Shaping a nanobody against a Nocardia DUF3168 protein

The nanobody covers a mostly helical surface on a DUF3168 domain-containing protein from Nocardia, where nonpolar side chains lie beside exposed backbone and polar groups. Every structure here is computed, and each change in binding reflects how a model rates the predicted interface, with nothing measured.

Target: MPRYPNVHEVLIALLSPIASTVKARRPAQPLPYNVVRRIGGNEDGITDRPVVRVDTYAATDERAEQLKEACRQRITESGGTLVGTILIDFAHEVSGGMDALASEPSDHRQSAVYQMSFRAS

Starting nanobody: QVQLVESGGALVQPGGSLRLSCAASGFTSRSYAARWYRQAPGKEREWVAGMASKSGITSYEDSVKGRFTISRDDARNTVYLQMNSLKPEDTAVYYCNVEDDEDYWGQGTQVTVSS

Predicted structure:
Amino acid sequence: MPRYPNVHEVLIALLSPIASTVKARRPAQPLPYNVVRRIGGNEDGITDRPVVRVDTYAATDERAEQLKEACRQRITESGGTLVGTILIDFAHEVSGGMDALASEPSDHRQSAVYQMSFRAS
Amino acid sequence: QVQLVESGGALVQPGGSLRLSCAASGFTSRSYAARWYRQAPGKEREWVAGMASKSGITSYEDSVKGRFTISRDDARNTVYLQMNSLKPEDTAVYYCNVEDDEDYWGQGTQVTVSS
């Protein structure tokens, strides 16, 4: 069975220079932070192509947009680079979007969807 | 138990250089992410630069790329921000942010770039 990189761990490593990055919201999570989730994508026995959503939470829309743009740049520039020993074959934004409604009244969220590609080890 | 103390903020002329320090104490782990944010008068706090915990990968906000460098001295548990080619728009209070299992913030150090 092919072993592919864990895309959540790759994203945590890529985005931690920008803000706290976690796989799931925690109660009373201090702002700002990113939440990363694999929402789809297929593997073919050689390459895994996860589709991932990155949600950025901040105290204002302006801060959430700044951080989302920083995350977008970091992810899209990561193709052909190494994170630790893991090569990212490519990384592209699939859908950028704004979600002005957050689950907590004081939180602002910006969301974007990316596709990344990793080869089996 | 973790305490962050920023230092190095000063008044400097445009084109000058400054090095900010963030001394971190009380860490039981040598693996932490480090970040710098800044807040200009009348504006919200914004991200400037950061460094990943294990890989040491750095990232910079576009307006500071090529001018600012984040670095870390593990022996001293200190994070630095080297700021070159300073401009009046770099004037702000600079905040250190460090994360291991918890997220910590310093009190800030004032940088003023003015003739």

Numbering runs sequentially along each chain, without an antibody numbering scheme. The nanobody approaches with both its framework and its CDR loops. Its framework Trp47 lies against the target's Ile18, Leu67 and Ala70, and forms hydrogen bonds with Gln66 and the backbone of Pro17. Every swap below is in the nanobody, and the starting design is the first running best.

1. What does R35H do in CDR1? The design is predicted to bind far more weakly. Arg35 hydrogen-bonds to the target's backbone at Ser16 and Ala19 and rests against Pro17 and Ala19. The shorter histidine probably cannot reach those backbone groups, and the model finds no reliable placement for the nanobody.

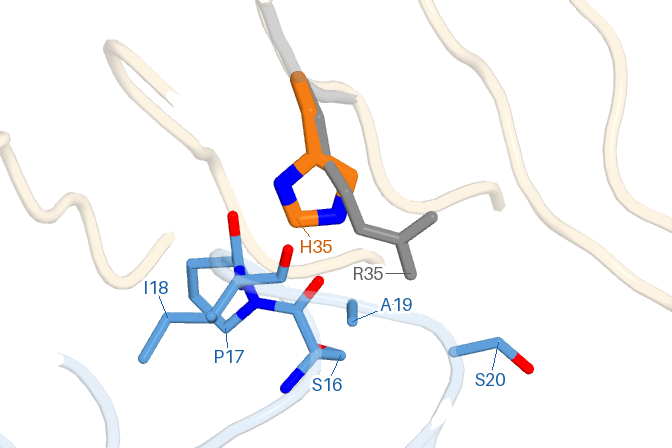
R35H near target residues Ser16 to Ser20, with the old side chain gray, the new one orange and the target blue. These views use one predicted model apiece and draw its polar contacts as dashes; only those that persist from model to model count as bonds in the text.

2. How does E99L fare in CDR3? Predicted binding is much weaker. Glu99 lies against the target's Ser20 and hydrogen-bonds to it. Leucine offers bulk but no polar group, which may explain why the docking becomes uncertain.

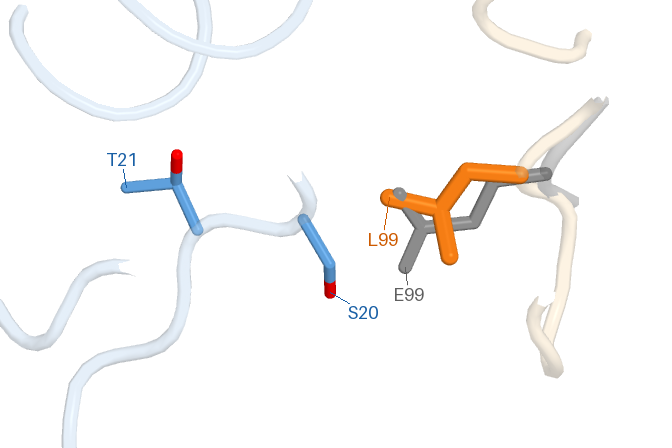
E99L beside the target's Ser20 and Thr21.

3. What comes of G50L + M51Q in CDR2? The pair is predicted to bind far more weakly. Both original residues only graze the target's Pro17, and the variant has no dependable placement. Leucine may crowd the site, or glutamine may disturb the loop, but their effects cannot be separated.

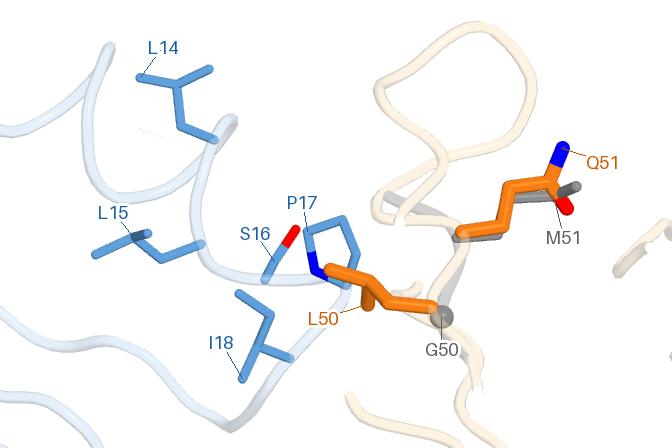
G50L + M51Q with target residues Leu14 to Ile18.

4. What about A52S, also in CDR2? This design is expected to bind much more weakly. Ala52 sits against the target's Pro17, and with serine the model cannot settle on an arrangement. The contacts do not explain so large an effect from an added hydroxyl.

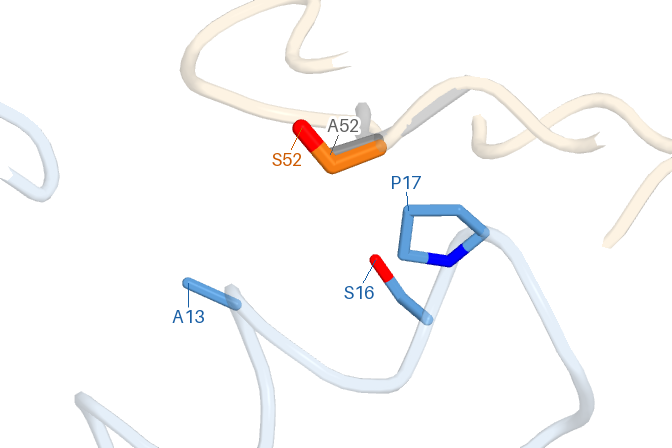
A52S near the target's Ala13, Ser16 and Pro17.

5. How does CDR2 respond to S59R? Predicted binding weakens sharply, and the placement becomes doubtful. Ser59 brushes the target's Pro17, Ile18 and Arg74. A long, positive side chain could be cramped here or repelled by Arg74.

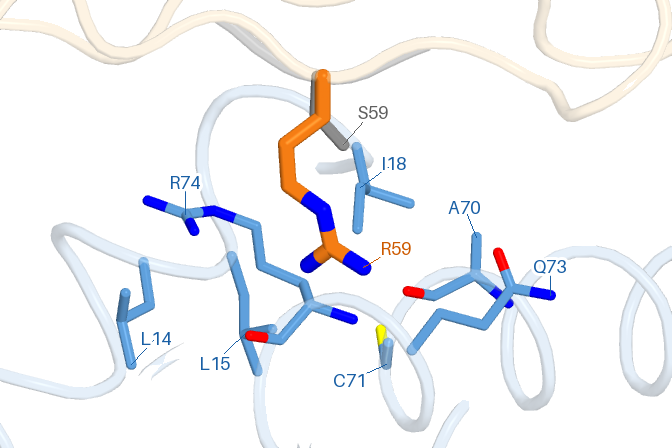
S59R among target residues including Ile18, Ala70 and Arg74.

6. What happens with S59G + E99Y? The design is predicted to bind far more weakly, with no trustworthy docking. Glycine removes the small side chain near the target's Ile18, while tyrosine replaces the carboxylate bonded to the target's Ser20. Either swap could be responsible.

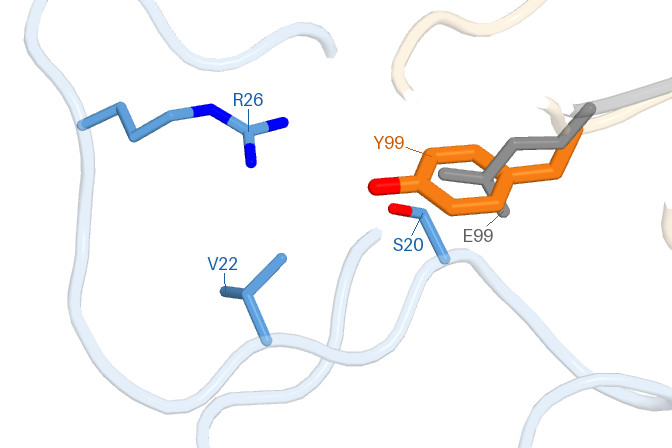
E99Y with the target's Ser20, Val22 and Arg26.

7. What does D103Q do in CDR3? It is predicted to bind more tightly and becomes the running best. Asp103 has no stable contact, whereas the longer, neutral glutamine just reaches the target's Ser20 and Pro30. Meanwhile, the nanobody's Arg35 loses its hydrogen bond to Ala19. Removing a negative charge may help, since such faint contacts hardly explain the gain.

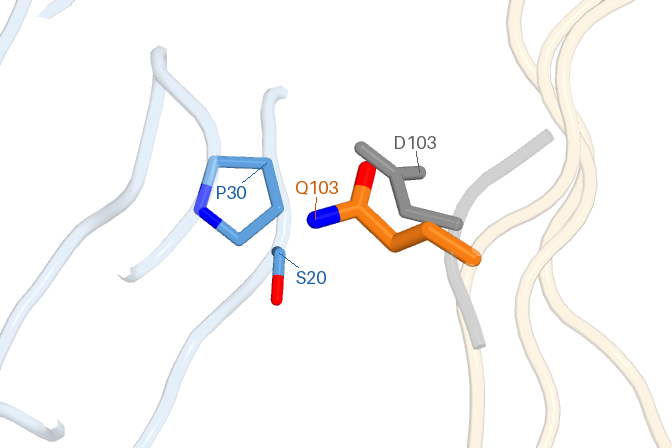
D103Q beside the target's Ser20 and Pro30.

8. With Gln103 carried forward, how does R35I fare? The model predicts much weaker binding and cannot place the nanobody reliably. Arg35 still bonds to the target's Ser16 backbone and lies along Pro17 and Ala19. Isoleucine, like histidine, lacks arginine's reach, and its side chain cannot donate a hydrogen bond.

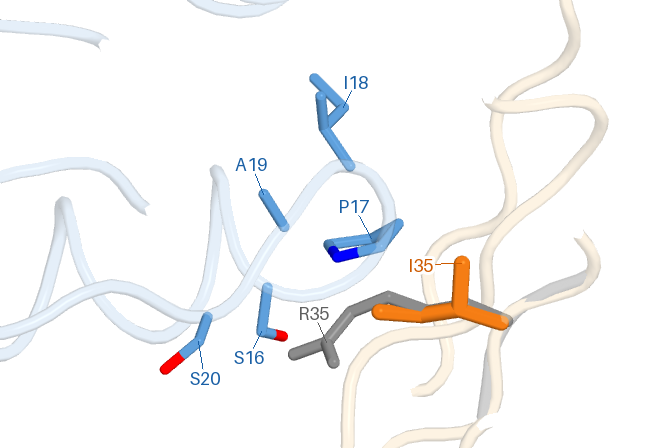
R35I near target residues Ser16 to Ser20.

9. What is the effect of A33V in CDR1? Predicted binding is tighter, and this design becomes the running best. Alanine only skims the target's Ser16, while valine sits snugly against it, apparently filling a small gap. The nanobody's Ile57 gains contact with Leu14 and Pro17, and its Ser59 with Ile18. In exchange, its Tyr37 loses a hydrogen bond to the Ile18 backbone and its Ala52 eases away from Pro17.

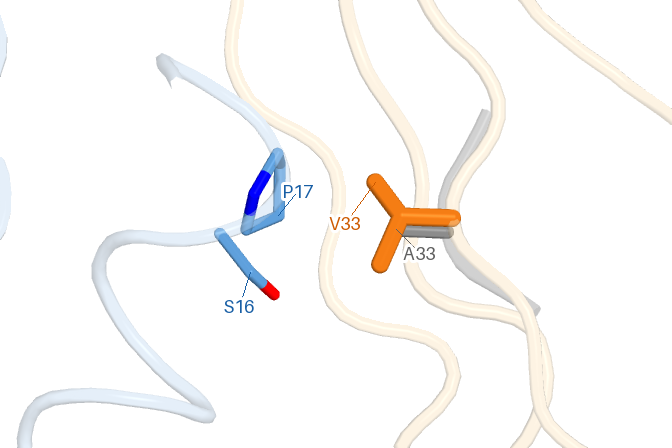
A33V beside the target's Ser16 and Pro17.

10. What follows from S29L in CDR1? The design is predicted to bind far more weakly, and its position on the target is uncertain. Ser29 makes no lasting contact with the target, so the contacts offer no explanation. An effect on loop shape is possible.

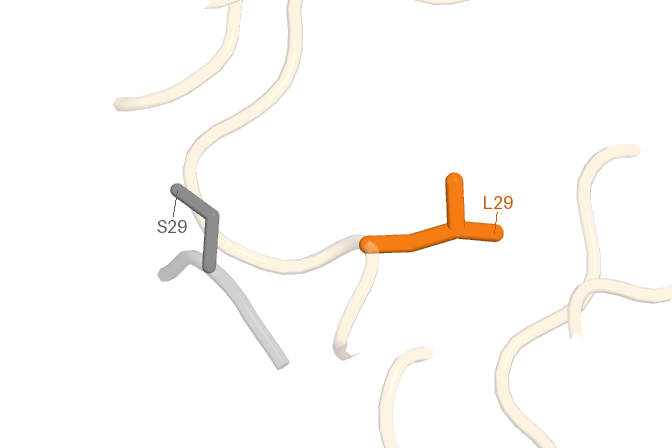
S29L, with no target residue close enough to be drawn.

11. How does G50S fare in CDR2? It is predicted to bind more weakly. Gly50 grazes the target's Pro17, whereas serine grazes Ser16, with the nanobody docked differently. Together with the earlier design containing Leu50, this suggests little room for a side chain here.

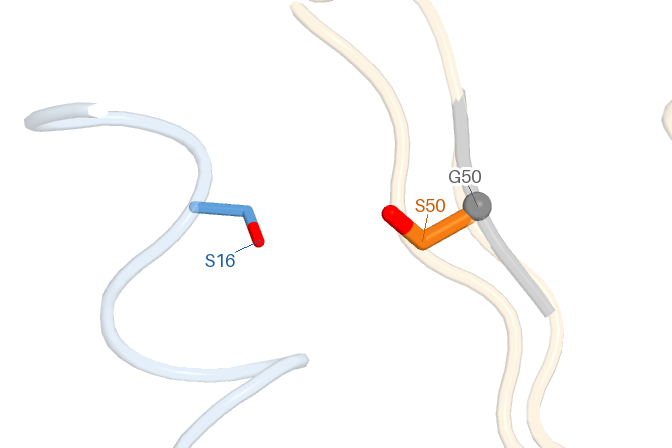
G50S near the target's Ser16.

12. What does V33L + I57R do? Predicted binding is far weaker, with no dependable placement. Val33 fits against the target's Ser16, and Ile57 in CDR2 covers the target's nonpolar Ala13, Leu14, Pro17 and Val83. Leucine may overfill the first site, and a charged arginine seems poorly suited to the second, but neither swap is tested alone.

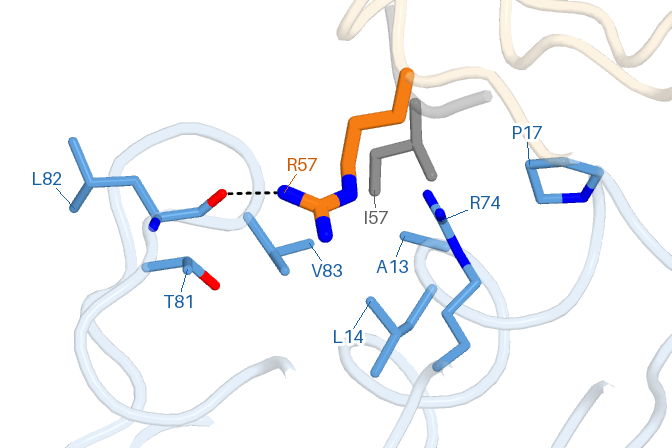
I57R among target residues including Ala13, Leu14, Pro17, Arg74 and Val83.

13. What about S55E in CDR2? Predicted binding is about the same, so the running best keeps serine. Glutamate turns a glancing contact with the target's Ala13 into a closer one, and the nanobody's Ala52 settles back against Pro17. Extra contact evidently need not improve the prediction.

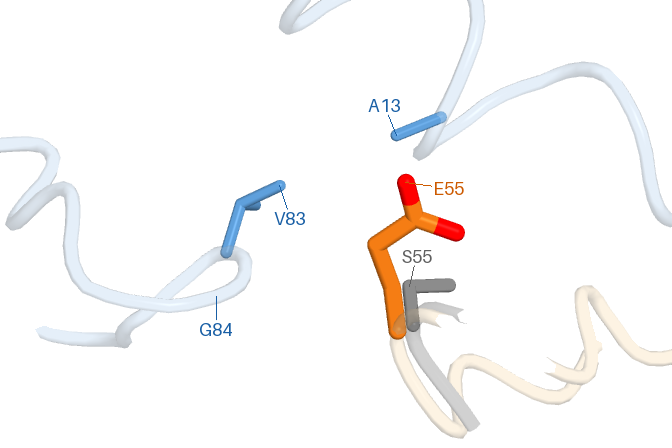
S55E with the target's Ala13, Val83 and Gly84.

14. What comes of A52S + D100L, spanning CDR2 and CDR3? The design is predicted to bind much more weakly. In the running best, Ala52 skims the target's Ser16 and Pro17, and Asp100 has no steady partner. The variant docks differently, with Ser52 bonding to the target's Glu9 and touching Ile12, and the Leu100 backbone bonding to its Arg26. These contacts belong to another arrangement and do not add to the original interface.

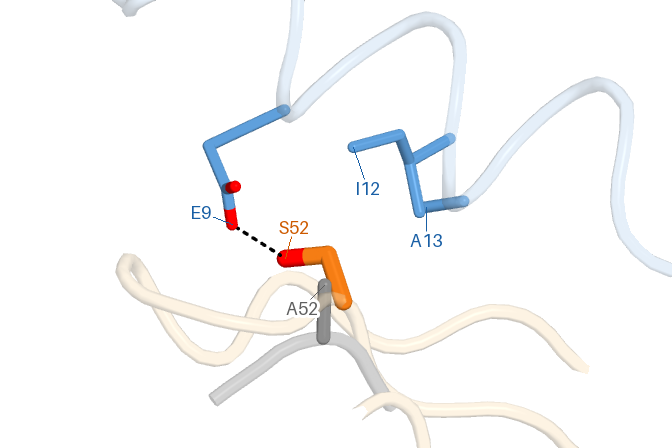
A52S near the target's Glu9, Ile12 and Ala13.

15. How does CDR3 respond to E99A? Binding is predicted to be far weaker, and the docking is unreliable. Alanine gives up the hydrogen bond and close fit with the target's Ser20. Since small alanine fares poorly, as do the designs with leucine or tyrosine, the carboxylate probably matters more than bulk.

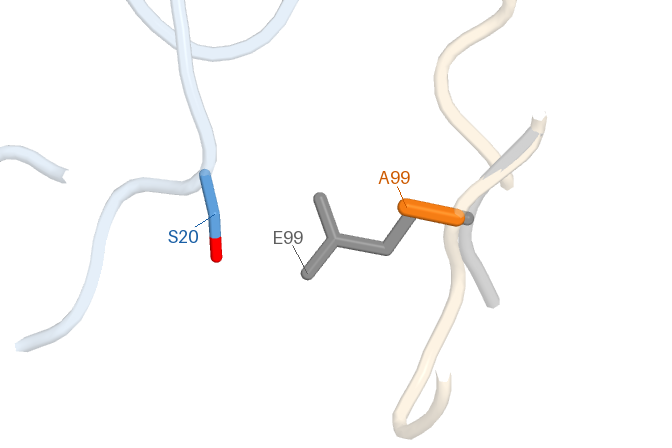
E99A beside the target's Ser20.

16. What happens with A52N + S55T in CDR2? The pair is predicted to bind more tightly and becomes the running best. Asn52 hydrogen-bonds to the target's Ser16, which alanine only brushes. Thr55 lightly touches the target's Ala13, as serine does, and also Val83 and Gly84. The nanobody's Thr58 backbone gains a hydrogen bond to Arg74, while its Ile57 loses contact with Pro17. The asparagine amide may reach Ser16 better than a short hydroxyl can, though neither swap can take sole credit.

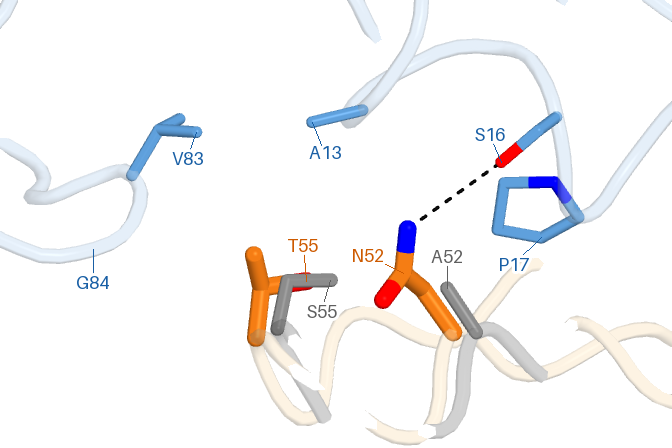
A52N + S55T with target residues including Ala13, Ser16, Val83 and Gly84.

17. What does N52T + T55Y do at the same positions? The model predicts much weaker binding. The nanobody docks differently, and Thr52 bonds to the target's Glu9 instead of Ser16. Tyr55 leaves the Ala13 area to lie against the target's Pro5, Asn6, Glu9 and Ile86, with hydrogen bonds to Glu9 and the Tyr4 backbone. Losing the amide, adding a bulky ring, or both could drive the move.

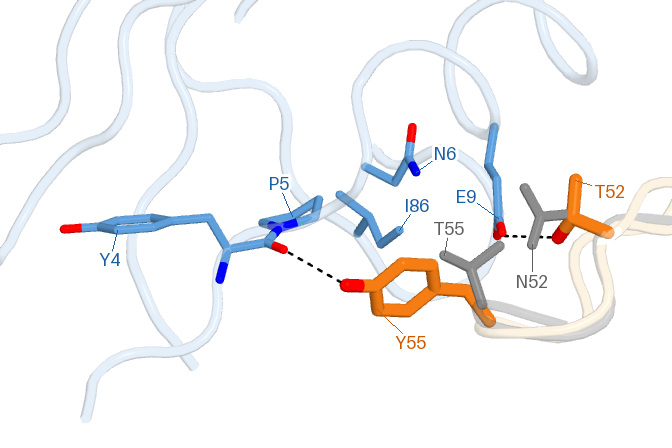
N52T + T55Y with the target's Tyr4, Pro5, Asn6, Glu9 and Ile86.

The best overall is design 16, which carries A33V + A52N + S55T + D103Q. It is predicted to bind far more tightly than the starting nanobody, and the model is confident in its interface.

Final nanobody: QVQLVESGGALVQPGGSLRLSCAASGFTSRSYVARWYRQAPGKEREWVAGMNSKTGITSYEDSVKGRFTISRDDARNTVYLQMNSLKPEDTAVYYCNVEDDEQYWGQGTQVTVSS

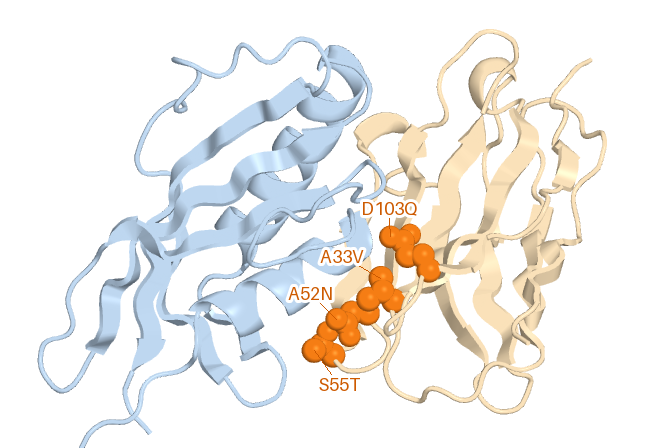
The final complex, with the target pale blue, the nanobody pale orange and the side chains that differ from the start as orange spheres.

The predictions favor a binder that holds the target's Ser16 to Ser20 stretch with polar groups of suitable reach. On the nanobody, that means Arg35 for the Ser16 backbone, Glu99 for Ser20, and Asn52, tested only alongside Thr55, for Ser16. They also favor a modest nonpolar side chain at position 33, as in valine, and neutral glutamine over aspartate at 103.

Nonpolar cover comes from the nanobody's Ile57, over Ala13, Leu14 and Val83, and its Trp47, over Pro17, Ile18, Leu67 and Ala70. Around these, its Thr58 backbone and Ser59 bond to the target's Arg74, and its Asp62 and Lys65 to Gln73. Trp47 and those last two residues are never swapped, so their roles rest on modelled contacts alone.

The predictions argue against shortening Arg35, removing the Glu99 carboxylate, enlarging Gly50, or placing leucine at 29, serine at 52 or arginine at 59. Arginine at 57 and tyrosine at 55 are also suspect, though each appears only in a pair. New contacts around the target's Glu9 are no reward for leaving the original site, as both designs that make them are predicted to bind far more weakly.